# Editing a minibinder against a Cysteiniphilum nucleotidyltransferase domain

The target is a polymerase beta nucleotidyltransferase domain-containing protein from Cysteiniphilum.

Target sequence: MMNYGLNNYHIDEIHAILSLFPEIKTAVLFGSRAMGNYKEASDIDIALIGKEINFKVLINLKDQFENSNIPYFVDLVDYQTIASEALLEHIDEVGIIIYNSPSAD

Starting binder, 89 residues: MEELTERERIIILSEILSILEENGKDVDPEELAKKVHKVLGFDPEEAAEVFAEYLQDDKYYNIVIDFLRSQLKYALEYSDEDEEEEENN

The predicted pose of the binder on its target:
């Protein structure tokens, strides 16, 4: 499993948390961790993909990360509502899919 | 104004945060929801429910603030490079 400055149990916990929200189909890591230039205390930047994602889902997801054992701030953005061309381009160029809904399993 | 520039999105996000930070829980959920819809695209009725329900709890109030600060962070980090303005072409 890819590391991106995260250990395996952090990655497993991210997956477990994301799986609580059926609205989330795909999660894409971006920012410094995806580029490989992160610092030890860098945030985890995640773009979320799913037609049913709304404000409440994002707040509840952030609450789950805040109550987790993940020691970094997790910053969330809804990919479908991003208006910044520069941010979209960044995610498209460096984004790494870290989660897909386990619908096949 | 039909479409928002990145500069206008930054201003609106900053305004939402100022309203919340200056007024605490004494805010109008419908008014905030309209602003969030305009800048982030969330359904205004659903967003109003989030503001009305979640701001009543101090934990969720802080989570909402932190989420909105993240959106402002992205708008600032991925805004026009070299501080170019719309007219500066």

The site spans a target helix bearing Phe55, Lys56, Leu58, Ile59 and Asp63, and neighbouring strands bearing Asp45, Asp75 and Val77. The binder meets it mainly through helices 3 and 4. Each round edits the incumbent, the best design so far. Every structure, gain, loss and tie here is computed, not measured.

1. Do Glu53Gly and Gln71Asn cost us any binding? Result: Yes, predicted binding falls. Binder position 53 loses its salt bridge to target Lys56, and the shorter Asn71 loses a hydrogen bond to the backbone of target Leu76. Either could matter. The starting design remains the incumbent.

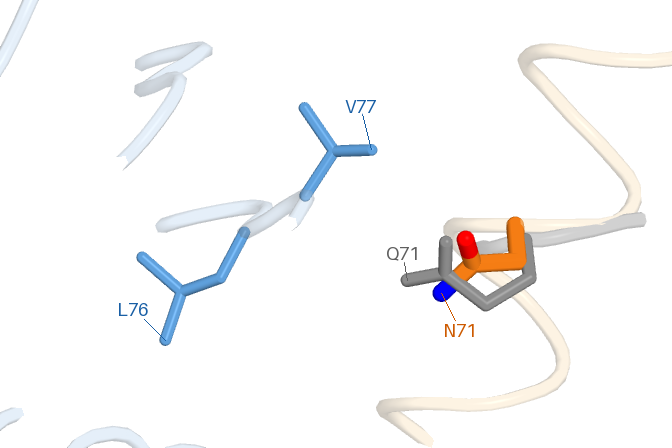
Gln71Asn near target Leu76 and Val77, with the old side chain gray, the new one orange and target residues blue. In every panel, a dashed line is a polar contact in that particular model; a bond that most other predictions lack is treated as absent in the text.

2. Do Phe42Met, Lys59Asn and Tyr78Val improve or worsen binding? Result: They greatly worsen the prediction. Met42 keeps target Phe55 but loses Asn54 and Leu58, while Asn59 trades a salt bridge with target Asp63 for a hydrogen bond. Val78 gives up the tyrosine's hold on target Ser84, Ala86, Leu87 and His90, and the binder shifts.

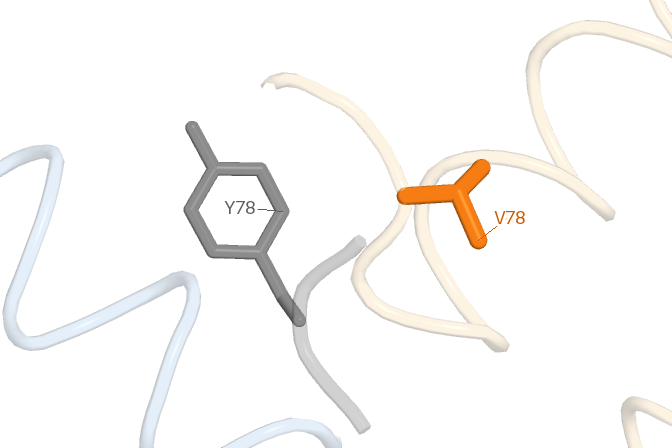
Tyr78Val, with the old binder overlaid on the new pose.

3. What's the likely effect of Val50Ala and Phe51Val? Result: Likely a loss in binding. On helix 3, Ala50 no longer reaches target Lys56, and Val51 only grazes target Phe55. The smaller side chains probably leave that hydrophobic ring less well covered.

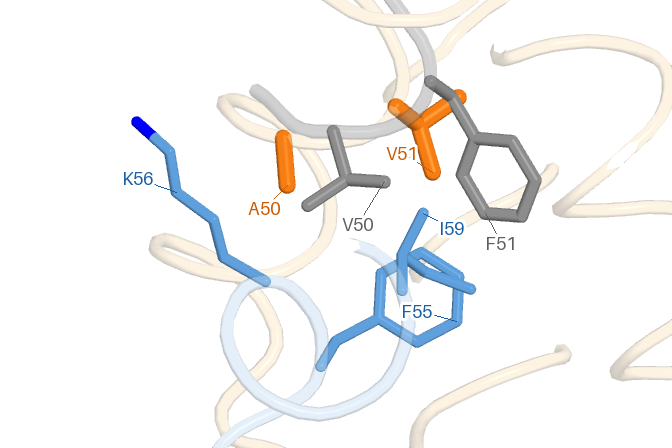
Val50Ala and Phe51Val beside target Phe55, Lys56 and Ile59.

4. Tighter, looser or the same with Met1Ser, Lys59Arg and Tyr74Phe? Result: Predicted tighter, so all three join the incumbent. Arg59 keeps the salt bridge to target Asp63, and position 1 stays off the interface. Phe74 still rests against target Phe30, Asp45, Asp75 and Val77, but loses the Asp45 hydrogen bond and the Leu87 contact. No single edit can take the credit.

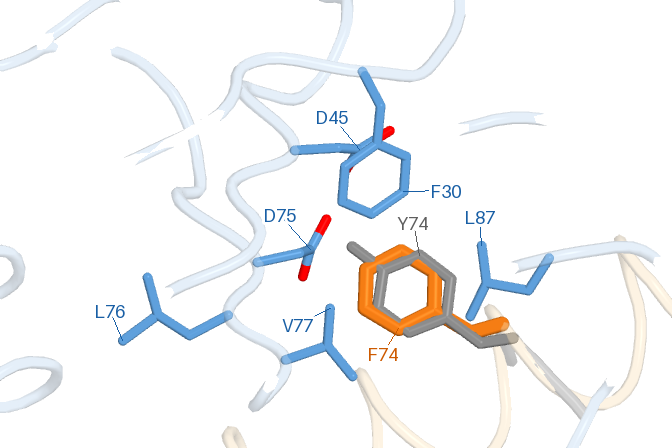
Tyr74Phe among target Phe30, Asp45, Asp75 and Val77.

5. Are Glu6Ser and Asn62Gly bad news for binding? Result: No, the prediction is neutral, and the incumbent stays. Binder position 6 loses an apparently dispensable contact with target Ser84, while position 62 has no lasting contact either way.

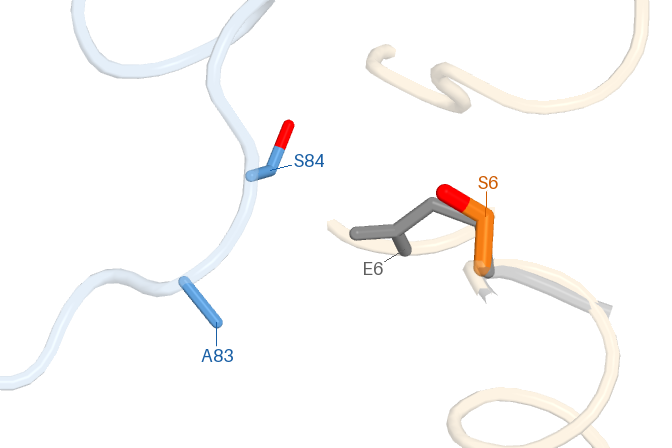
Glu6Ser near target Ala83 and Ser84.

6. Should the variant with Glu2Asn and Val64Ile bind worse than the incumbent? Result: No, it is predicted to bind better and becomes the incumbent. Binder position 2 stays off the interface. Ile64 meets target Ile59 as valine does, and its extra carbon may fill the space better, though the contacts don't establish why the pair helps.

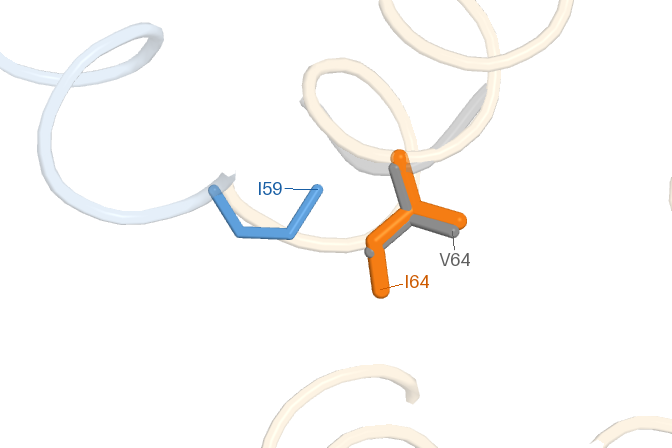
Val64Ile beside target Ile59.

7. Do Phe42Trp and Glu84Phe cost us anything? Result: Yes, modelled binding drops. In its loop, Trp42 adds a hydrogen bond to target Asp78, but binder Glu46 loses its bonds to the backbone of target Phe55 and Lys56. The bulkier ring may disturb that neighbour. Binder position 84 remains unengaged.

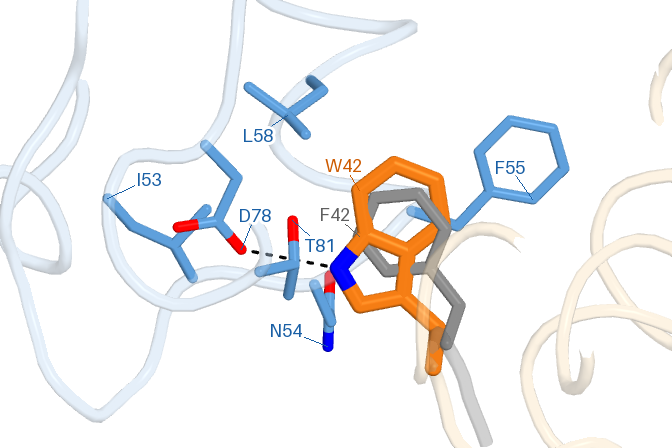
Phe42Trp near target Asn54, Phe55, Leu58 and Asp78.

8. Do Ala47Val, Ile63Ala and Asp66Ser improve or worsen binding? Result: Neither, by prediction, so none is kept. Val47 settles against target Phe55, and Ser66 replaces a like-charge encounter with hydrogen bonds to target Lys62 and Glu66. Ala63 loses target Ile59 and Glu66, so gains and losses may cancel.

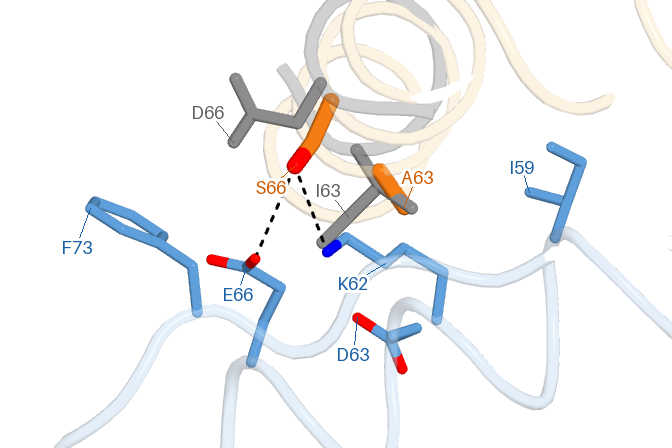
Ile63Ala and Asp66Ser near target Ile59, Lys62, Asp63 and Glu66.

9. What's the likely effect of Arg59Glu, Glu87Gln and Asn89Asp? Result: Likely no real change. Glu59 faces target Asp63 with a like charge instead of a salt bridge, but gains a hydrogen bond to target Asn67. The two tail positions have no stable contacts. The bridge seems optional, though the incumbent keeps it.

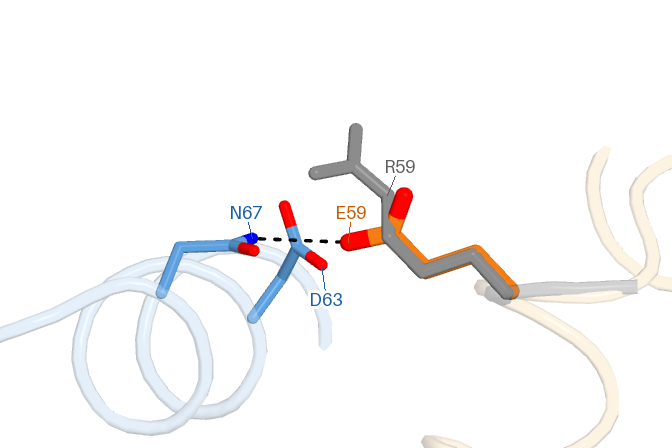
Arg59Glu beside target Asp63 and Asn67.

10. What's the verdict on Leu40Gln, Glu46Asp and Ile64Glu: tighter, looser or the same? Result: Predicted far looser. No reliable bound arrangement emerges, so the new contacts are unknown. Glu64 would put a charge against hydrophobic target Ile59, and Asp46 may be too short to reach the target backbone, but both explanations are inferences.

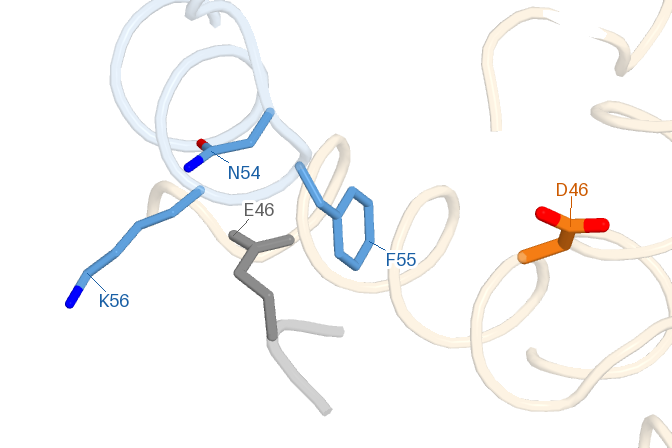
Glu46Asp overlaid on the earlier pose, near target Asn54, Phe55 and Lys56.

11. Are Phe42Met, Ile63Tyr and Phe74Asn bad news? Result: Yes, predicted binding suffers badly. Met42 again touches only target Phe55, and Asn74 exchanges broad ring packing for a hydrogen bond to target Asp75. Tyr63 adds one to target Asp63, but these polar gains apparently cannot replace the lost packing.

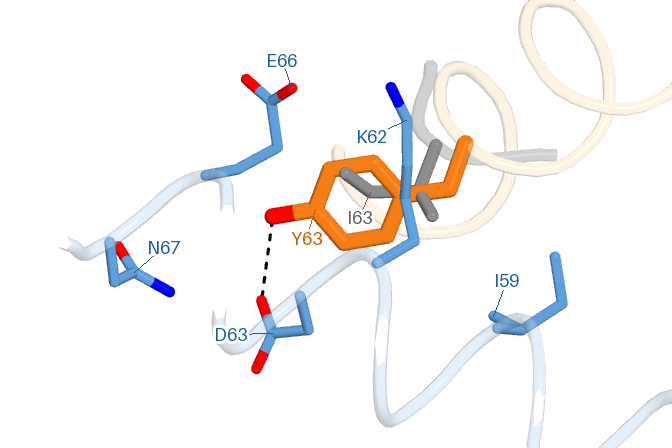
Ile63Tyr among target Ile59, Lys62, Asp63 and Glu66.

12. Should the variant with Phe42Tyr and Ile63Ala bind worse than the incumbent? Result: No, it is expected to bind about the same. Tyr42 reaches target Thr81 and hydrogen-bonds to target Asp78. Meanwhile Ala63 loses target Ile59 and Glu66, and binder Glu46 lets go of target Phe55. Neither edit is kept.

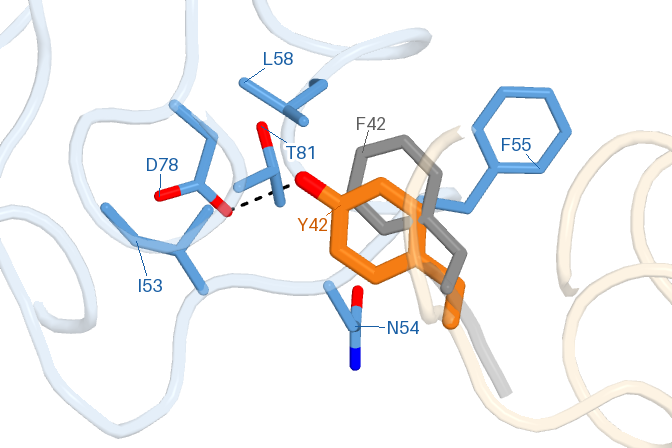
Phe42Tyr near target Phe55, Asp78 and Thr81.

13. Do Glu21Asp and Phe42Tyr cost us any binding? Result: No cost; predicted binding holds. Binder position 21 is off the interface, so this nearly isolates Tyr42. Its bond to target Asp78 again comes with binder Glu46 losing target Phe55, suggesting an even trade. The incumbent stays.

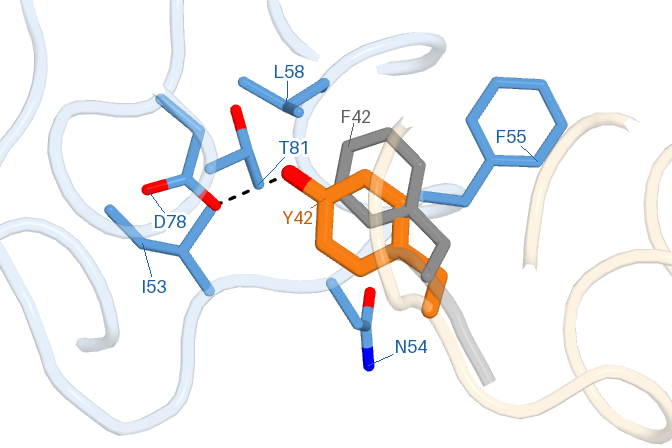
Phe42Tyr beside target Asn54, Phe55, Leu58 and Asp78.

14. Do Tyr54Leu and Ile63Thr improve or worsen binding? Result: Neither; they model as neutral and are set aside. Leu54 keeps target Ile59 but loses Lys56 and Asn60, while Thr63 preserves its packing and hydrogen-bonds to target Glu66. Binder Tyr60 picks up target Asn60, perhaps compensating.

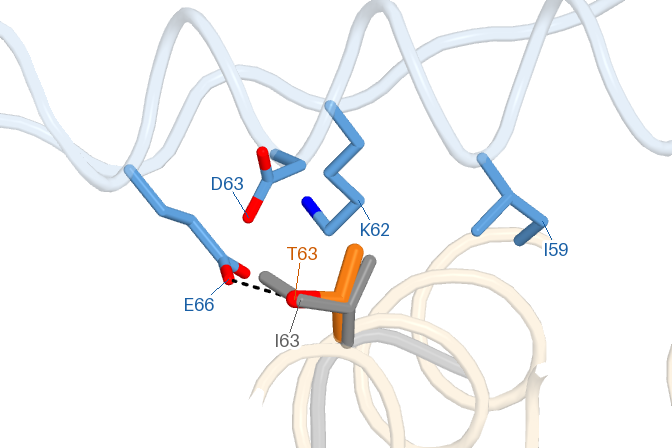
Ile63Thr among target Ile59, Lys62, Asp63 and Glu66.

15. What's the likely effect of Glu46Met, Ile64Val and Phe67Ile? Result: Likely a loss in binding. Met46 lacks the carboxylate that bonds to the backbone of target Phe55 and Lys56, and Ile67 loses target Phe55. Val64 still touches target Ile59 but undoes part of round 6. All three could contribute.

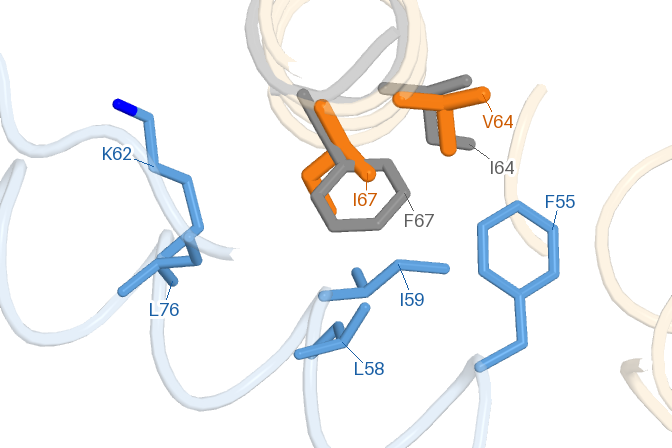
Phe67Ile and Ile64Val near target Phe55, Leu58, Ile59 and Lys62.

16. Tighter, looser or the same with Glu81Pro and Glu87Ala? Result: The same, by prediction, so the incumbent stands. Both sit in the binder's acidic tail, with no persistent target contact before or after.

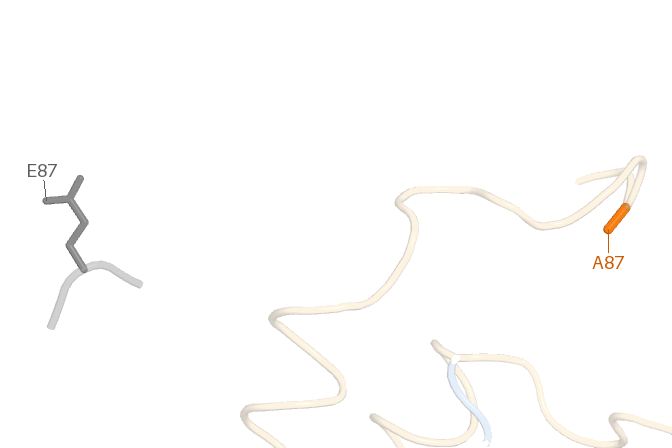
Glu87Ala, with the old binder overlaid on the new pose.

17. Are Glu84Lys and Asn89Met bad news for binding? Result: No, the computed effect is neutral, and neither is kept. These tail positions have no settled partner on the target, which probably explains why even a charge reversal passes unnoticed.

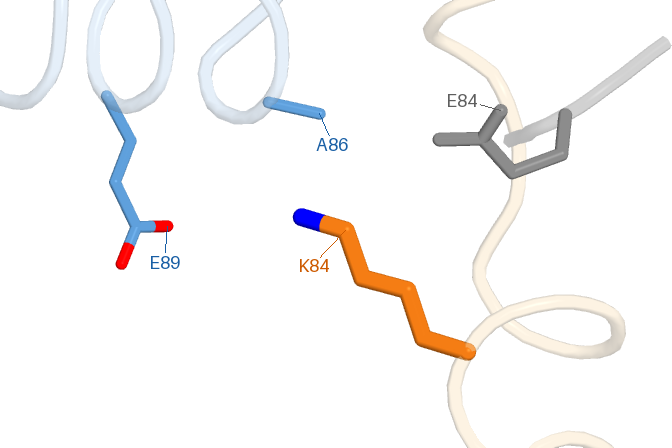
Glu84Lys near target Ala86 and Glu89, with the old binder overlaid on the new pose.

18. Should the variant with Val50Phe and Phe74Tyr bind worse than the incumbent? Result: Yes, it is predicted to. Phe50 reaches target Ile59, and Tyr74 hydrogen-bonds to target Asp45 and the Asp75 backbone. However, binder Glu46 loses target Asn54 and Phe55, perhaps crowded by Phe50. Round 4 also fits a preference for Phe74, though neither round isolates it.

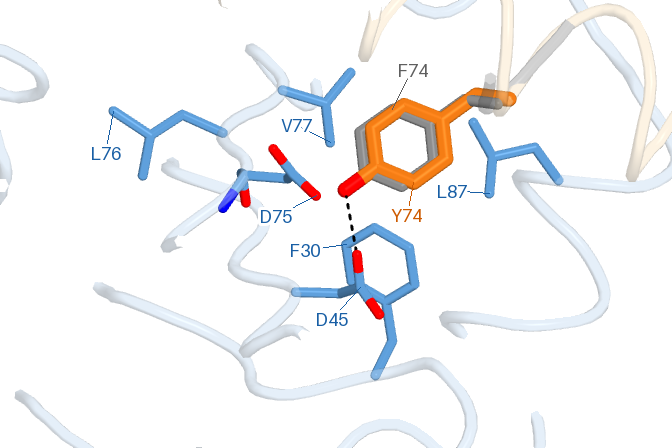
Phe74Tyr among target Phe30, Asp45, Asp75 and Leu87.

The best design comes from round 6 and carries Met1Ser, Glu2Asn, Lys59Arg, Val64Ile and Tyr74Phe. It is predicted to bind far better than the start, with a confidently modelled interface.

Final sequence: SNELTERERIIILSEILSILEENGKDVDPEELAKKVHKVLGFDPEEAAEVFAEYLQDDRYYNIIIDFLRSQLKFALEYSDEDEEEEENN

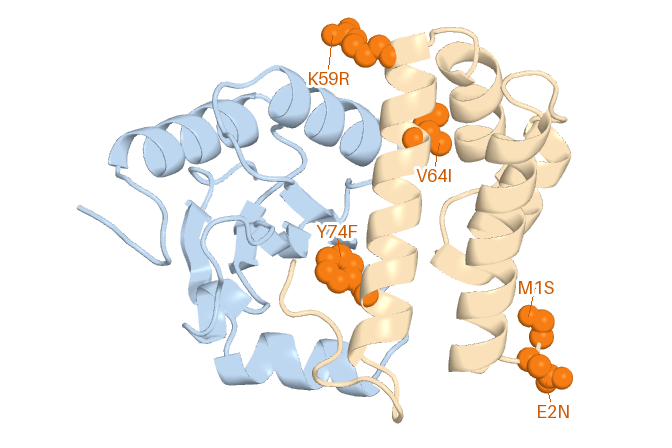
The final complex, with the target pale blue, the binder pale orange and side chains changed from the start as orange spheres.

The predictions favor hydrophobic cover over target Phe55, Leu58 and Ile59: aromatic rings at binder positions 42, 51 and 67, a compact valine at 50 and isoleucine at 64. Further along helix 4, they favor Phe74 against the target's strands and Tyr78 against target Leu87 and His90. The best design also keeps binder Glu46 and Gln71 bonded to the target backbone, and Lys73, never edited, paired with target Asp43, Asp45 and Asp75. Binder positions 59 and 63 and the tail appear more tolerant.

Because the edits come in groups, these preferences are inferences. The predictions argue against shrinking those aromatic anchors, putting charge at binder position 64, or adding bulk that dislodges Glu46, even in exchange for a new hydrogen bond.